The target is a pentapeptide repeat-containing protein from Eubacteriales.

Target sequence: MTYINEKHRARFTLAAKNVHRENYALLSALYLLTADQKLWSCCKHHIINGCVFFENIKLNNCTERAYTLYCAAKDLTLGTKHLTVSDLSDADLVPPMLFRTICNAMAIRRFGLTAIKENCHD

Starting nanobody sequence: EVQLVESGGGLVQPGGSLRLSCAASGFLFGFYDMSWVRQAPGKGLEWVATISGNGSSTDYVDSVKGRFTISRDNAKKSLYLQMNSLRAEDTAVYYCAARFVPSELEPLEFNYRGQGTLVTVSS

This is the structural model for those sequences.
Amino acid sequence: MTYINEKHRARFTLAAKNVHRENYALLSALYLLTADQKLWSCCKHHIINGCVFFENIKLNNCTERAYTLYCAAKDLTLGTKHLTVSDLSDADLVPPMLFRTICNAMAIRRFGLTAIKENCHD
Amino acid sequence: EVQLVESGGGLVQPGGSLRLSCAASGFLFGFYDMSWVRQAPGKGLEWVATISGNGSSTDYVDSVKGRFTISRDNAKKSLYLQMNSLRAEDTAVYYCAARFVPSELEPLEFNYRGQGTLVTVSS
């Protein structure tokens, strides 16, 4: 599954519409931040000049799932250390769909959007 | 299952030092601000110190500033409190506590709290 659902695909497609395809860092962050509706509503107005301004985003009372997506985006973009490899490998802490979403974001961060086309028949 | 297990408490003379540890499991440790809170005999719960989820900021109650240092190791899922220049009034049960960073809990309200470790400062 390349996207969590059709709403994720729609939000990401719109958010990435004018992003240069070589901007792997921004595309990866957008892929994660658009994976949850409430998270995206908090983040969408804080993307300025191709940069995500994490310091301006407020996430009061968000779910742990949404916060995991946010922290993954922040860790991949800024090199912060909210999530460990041990956390990611623990199915009780990071459920399978969330794990796959984060793996896809890492693939985008490294290889761009072509990296996630091959996930469509699994 | 969430667990917070404190250790390192004991009997120490005034002016002495002690290092408390808290081993955490069952939750995404880096997503939580971690605190030490204490309860002196016959008294209510008192906040002592807090360290942010990523370890970038700390805060202390005025009575321990300059004497206590809070720290965390997210790789080891551990919280620490280095206590120097101990005084009799530091005698208390010390609790490790966790607060989900984006939560709007009241002060002294935490998602998780351990069972505590006793620190006695006495001659």

All structures and outcomes described here are computed predictions, not experimental measurements.

## Phe31Arg

As long as it carries Phe31Arg in CDR1 (numbering is sequential along each chain), the binder is predicted to fall far below the starting design, which remains the running best. Phe31 lies against the target's Glu64, Tyr67, Thr68, Cys71, His82 and Leu83, whereas the mutant cannot be placed reliably. This partly nonpolar patch probably suits a ring better than a charge.

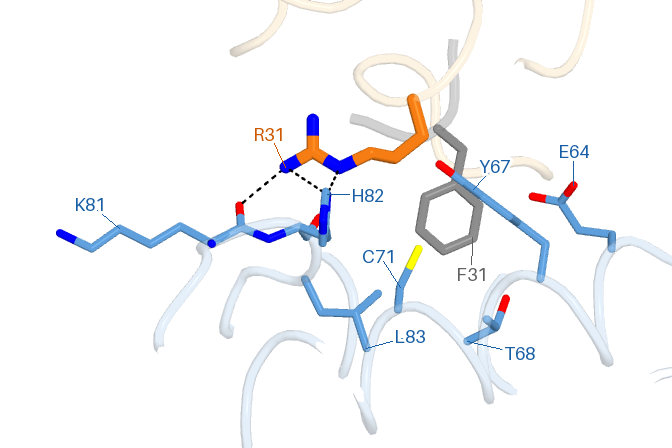
Phe31Arg, with the old side chain gray, the new one orange, and target residues including Tyr67, Cys71 and Leu83 blue. These views use one predicted model apiece and draw its polar contacts as dashes; only those that persist from model to model count as bonds in the text.

## Leu28Trp, Gly30His, Ser103His

The mutant combining Leu28Trp and Gly30His in CDR1 with Ser103His in CDR3, modelled on the target, seems about as strong a binder as the running best. Trp28 keeps leucine's contacts with target Glu64, Asp87 and Leu93, adds Leu83 and Val94, and hydrogen-bonds to Thr68. The histidines bond to the target backbone at His82 and Cys62. Losses elsewhere, including binder Phe31's contacts with target Glu64 and His82, may offset these gains. None of the replacements is kept.

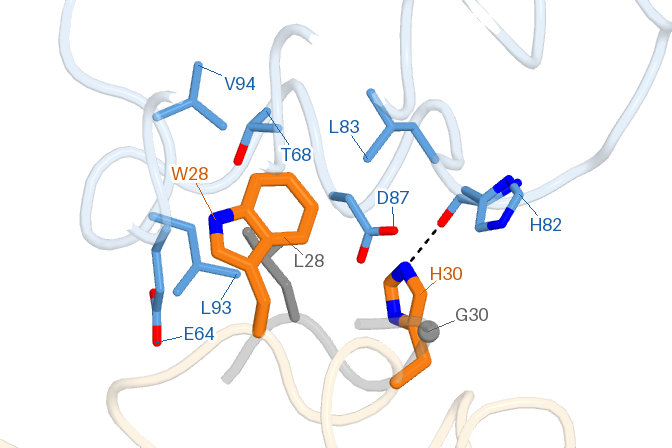
Leu28Trp and Gly30His beside target Thr68, His82, Asp87 and Leu93.

## Gly26Ile, Gly30Tyr, Asn54His

Versus the running best, the mutant with Gly26Ile and Gly30Tyr in CDR1 and Asn54His in CDR2 is predicted to bind far worse. Originally the first position grazes target Leu93 and the other two graze His82; afterwards no dependable complex emerges. Crowding is plausible, but no single replacement can be blamed.

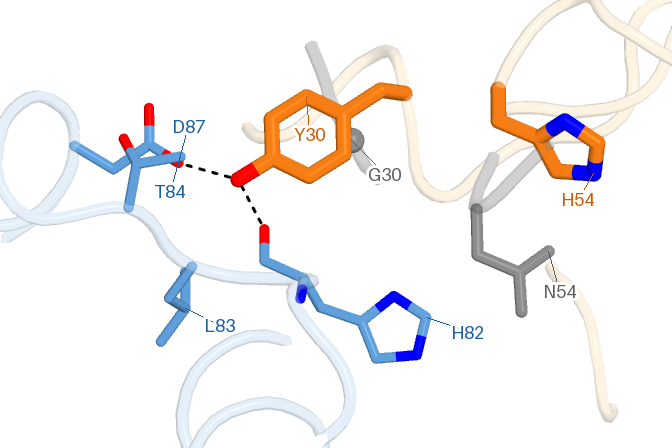
Gly30Tyr and Asn54His with target His82, Leu83, Thr84 and Asp87.

## Leu28Asn

When it comes to Leu28Asn, predicted binding stays about where it was, and leucine is retained. The polar asparagine still touches target Leu93 but gives up Glu64 and Asp87, suggesting that those contacts contribute little here.

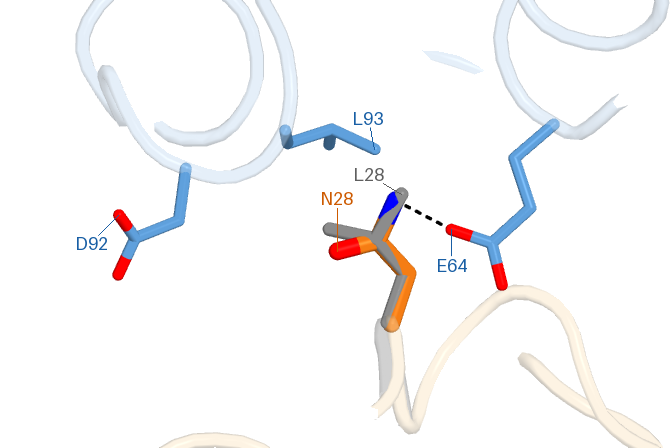
Leu28Asn near target Glu64, Asp92 and Leu93, with the old binder overlaid on the new pose.

## Gly53Ala

With Gly53Ala included in CDR2, the binder is expected to outbind the running best, and takes its place. Neither residue touches the target consistently, and binder Glu104 loses a hydrogen bond to target Asn61, so the contacts do not explain the gain. Alanine, being less flexible than glycine, may steady the loop.

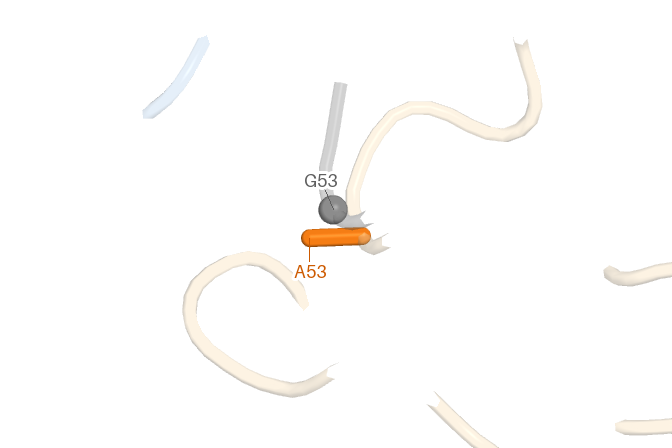
Gly53Ala, with no target residue near enough to be drawn.

## Phe31Asp

The Phe31Asp mutant, modelled in complex with the target, appears a far weaker binder. Aspartate hydrogen-bonds to target His82 and touches Cys71, but loses Glu64, Tyr67, Thr68 and Leu83. The binder shifts, and its Phe100 and Val101 lose contacts too. As with arginine, a charge seems a poor substitute for the ring.

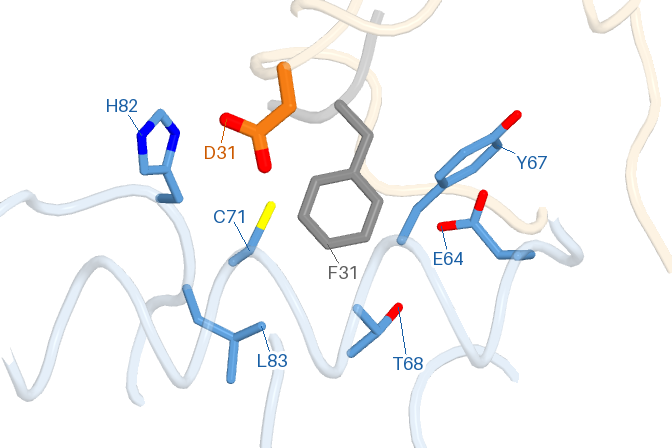
Phe31Asp among target Tyr67, Thr68, Cys71 and His82.

## Phe100Leu, Ser103Asn, Glu104Asp

Against the running best, the CDR3 mutant with Phe100Leu, Ser103Asn and Glu104Asp is computed to bind far worse. Beforehand, binder Phe100 rests on target Thr63, Glu64 and Tyr67, and binder Glu104 hydrogen-bonds to target Asn60. The mutant has no trustworthy placement. Losing the aromatic ring may matter, though the three effects cannot be separated.

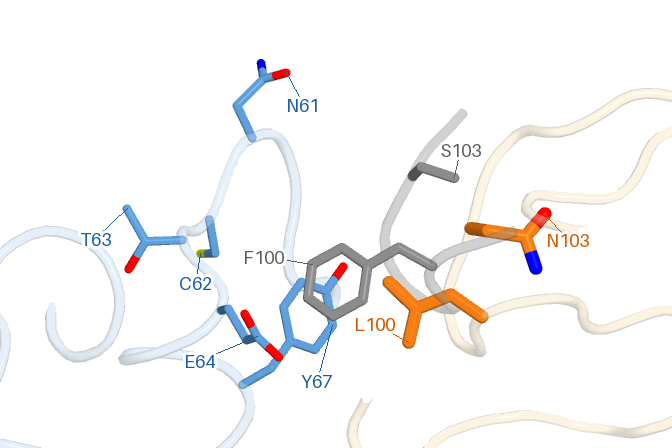
Phe100Leu and Ser103Asn beside target Asn61, Thr63, Glu64 and Tyr67.

## Pro102Met

With Pro102Met in CDR3, predicted binding gets better, and the mutant becomes the running best. Both residues meet target Leu59, Cys62 and Tyr67 and form a main-chain hydrogen bond with the Asn61 backbone. Unchanged partners leave the gain unexplained, though flexible methionine may fit this nonpolar surface more closely.

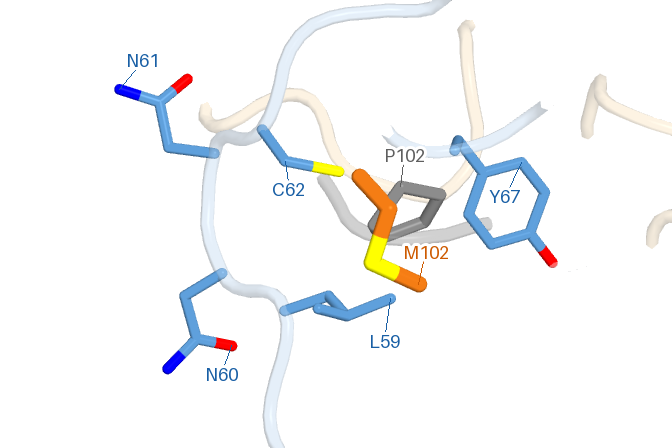
Pro102Met with target Leu59, Asn61, Cys62 and Tyr67.

## Val101Thr

Carrying Val101Thr in CDR3, the binder is predicted to track the running best closely. Threonine resembles valine in shape and leans on the same target residue, Tyr67, so its hydroxyl appears tolerated. The running best is unchanged.

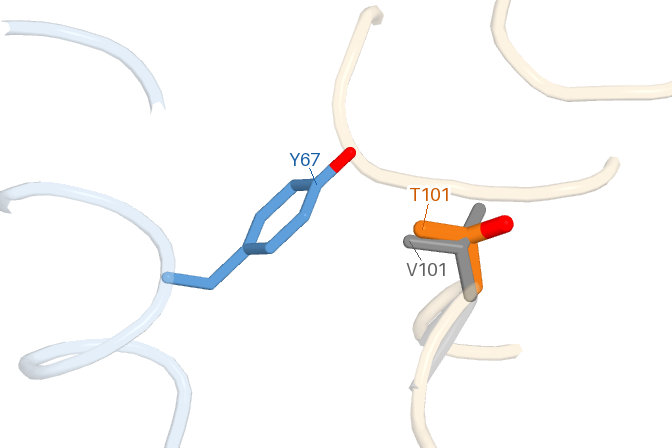
Val101Thr next to target Tyr67.

## Ser103Ala

The Ser103Ala mutant, as modelled, seems no different as a binder and is not adopted. Serine only brushes target Asn61 and alanine makes no lasting contact, so the hydroxyl probably contributes little.

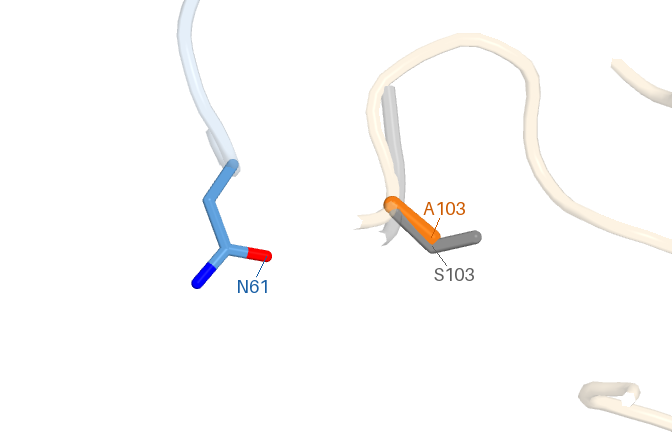
Ser103Ala near target Asn61.

## Phe100Trp

Versus the running best, Phe100Trp is predicted to bind far worse. Tryptophan still covers target Thr63, Glu64 and Tyr67, but binder Met102 loses its backbone hydrogen bond to target Asn61. The binder's Glu104 and Tyr32 also lose their packing against target Asn61 and Glu64, respectively. The larger ring may push its neighbours out of position.

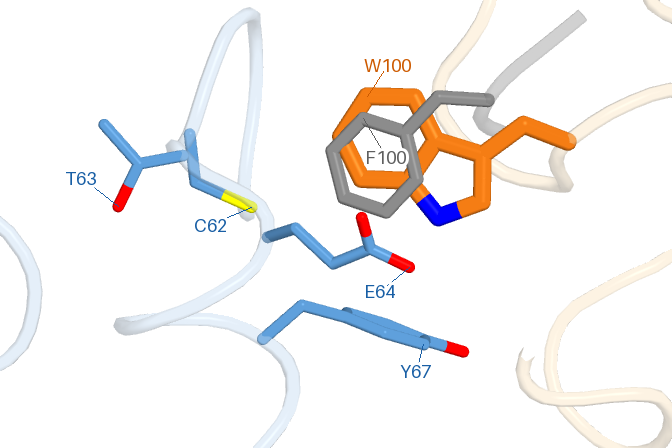
Phe100Trp with target Cys62, Thr63, Glu64 and Tyr67.

## Gly26Leu

As for Gly26Leu, computed binding stays roughly level, and glycine remains. Glycine skims target Asp92 and Leu93, while leucine settles against Asp92. A hydrocarbon beside a carboxylate presumably gains little.

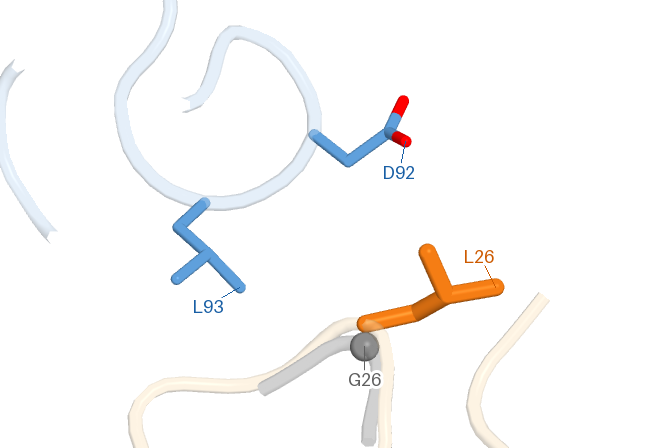
Gly26Leu beside target Asp92 and Leu93.

## Arg99Lys, Val101Thr, Ser103Ala

As long as Arg99Lys, Val101Thr and Ser103Ala are included together in CDR3, the binder is predicted to outbind the running best, and all three are carried forward. Their own contacts are unchanged, with position 99 making no stable one, but binder Phe100 now reaches target Cys62. The latter two replacements are neutral singly, which points to Lys99 or the combination, perhaps acting through loop shape.

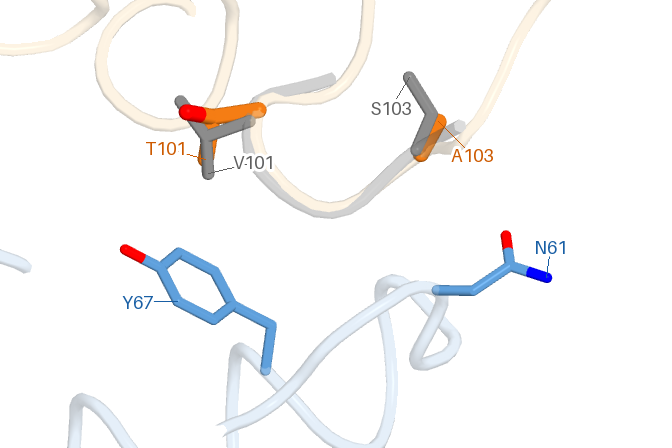
Val101Thr and Ser103Ala with target Asn61 and Tyr67.

## Thr101Val, Met102Pro, Ala103Ser

The mutant with Thr101Val, Met102Pro and Ala103Ser, modelled on the target, seems a weaker binder than the running best. Proline keeps the backbone bond to target Asn61 but loses Leu59, and binder Phe100 leaves target Cys62. Removing methionine is a likely contributor, given its earlier benefit alone, although this mutant does not isolate it.

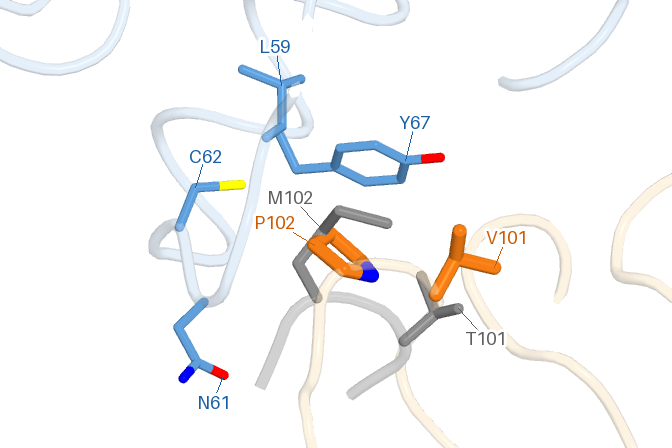
Met102Pro and Thr101Val beside target Leu59, Asn61, Cys62 and Tyr67.

## Phe31Tyr

Compared with the running best, Phe31Tyr is expected to bind worse. Tyrosine stays against target Tyr67 and Thr68 and hydrogen-bonds to the latter, but loses Glu64, Cys71 and Leu83. Keeping the ring seems to limit the damage relative to arginine or aspartate, yet even a hydroxyl appears to disturb the fit.

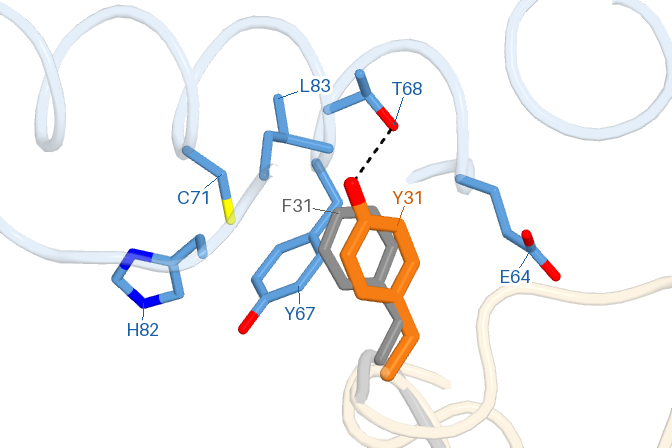
Phe31Tyr among target Tyr67, Thr68, Cys71 and Leu83.

## Leu28Lys

When it comes to Leu28Lys, predicted binding gets far worse. In the running best, leucine touches target Leu83, Asp87 and Leu93; lysine forms a salt bridge with Asp87 but abandons both leucines. Since neutral asparagine is tolerated in the starting design, the cost may lie in bringing a charge near nonpolar groups more than in lost packing.

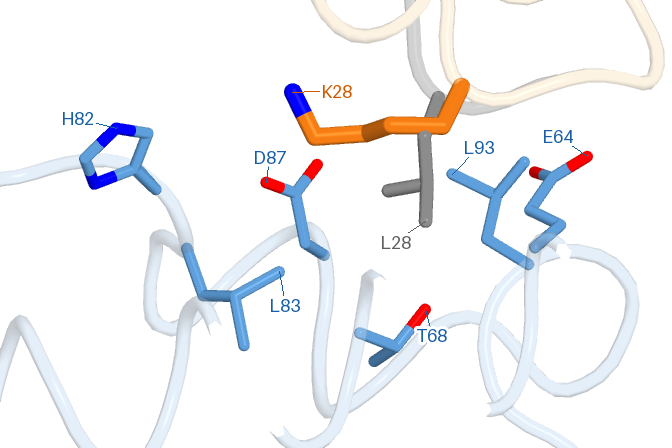
Leu28Lys with target Leu83, Asp87 and Leu93.

## Ala53Gly, Met102Pro, Ala103Ser

With Ala53Gly, Met102Pro and Ala103Ser included, the binder is predicted to underperform the running best by a wide margin. Proline here keeps all of methionine's partners, while contacts elsewhere are both gained and lost, so the interface offers no clear explanation. The drop is consistent with undoing two individually favorable replacements, at positions 53 and 102.

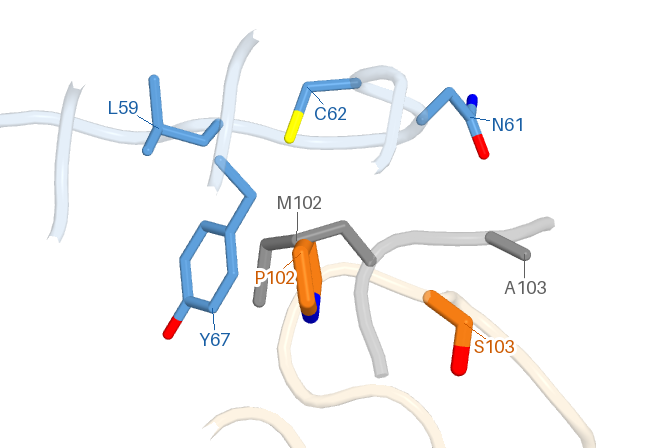
Met102Pro and Ala103Ser near target Leu59, Asn61, Cys62 and Tyr67.

## What the predictions favor

The best design overall carries Gly53Ala, Arg99Lys, Val101Thr, Pro102Met and Ser103Ala. Its interface is confidently modelled, and it is predicted to bind far better than the starting design.

Its sequence: EVQLVESGGGLVQPGGSLRLSCAASGFLFGFYDMSWVRQAPGKGLEWVATISANGSSTDYVDSVKGRFTISRDNAKKSLYLQMNSLRAEDTAVYYCAAKFTMAELEPLEFNYRGQGTLVTVSS

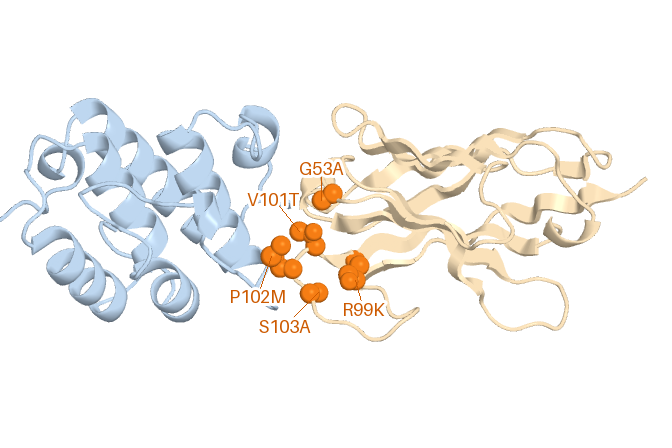
The whole complex, with the target pale blue, the binder pale orange and side chains that differ from the start as orange spheres.

The predictions favor a binder whose CDR1 and CDR3 gather around target Tyr67. In CDR1, position 31 does best with phenylalanine, position 28 accepts varied uncharged side chains, and Tyr32 hydrogen-bonds to target Glu64. In CDR3, the preference is for phenylalanine at 100, a small branched residue at 101 and methionine at 102, with binder positions 102 and 104 hydrogen-bonded to target Asn61. Away from direct contact, alanine at 53 is favored, as is lysine at 99 in company with Thr101 and Ala103.

The predictions disfavor a charge or an added hydroxyl at binder position 31, lysine at 28 and a larger ring at 100. Extra bulk at peripheral positions 26 and 30 shows no benefit in the mutants tried. On this surface, a new hydrogen bond or salt bridge appears a poor trade for well-fitted nonpolar contact.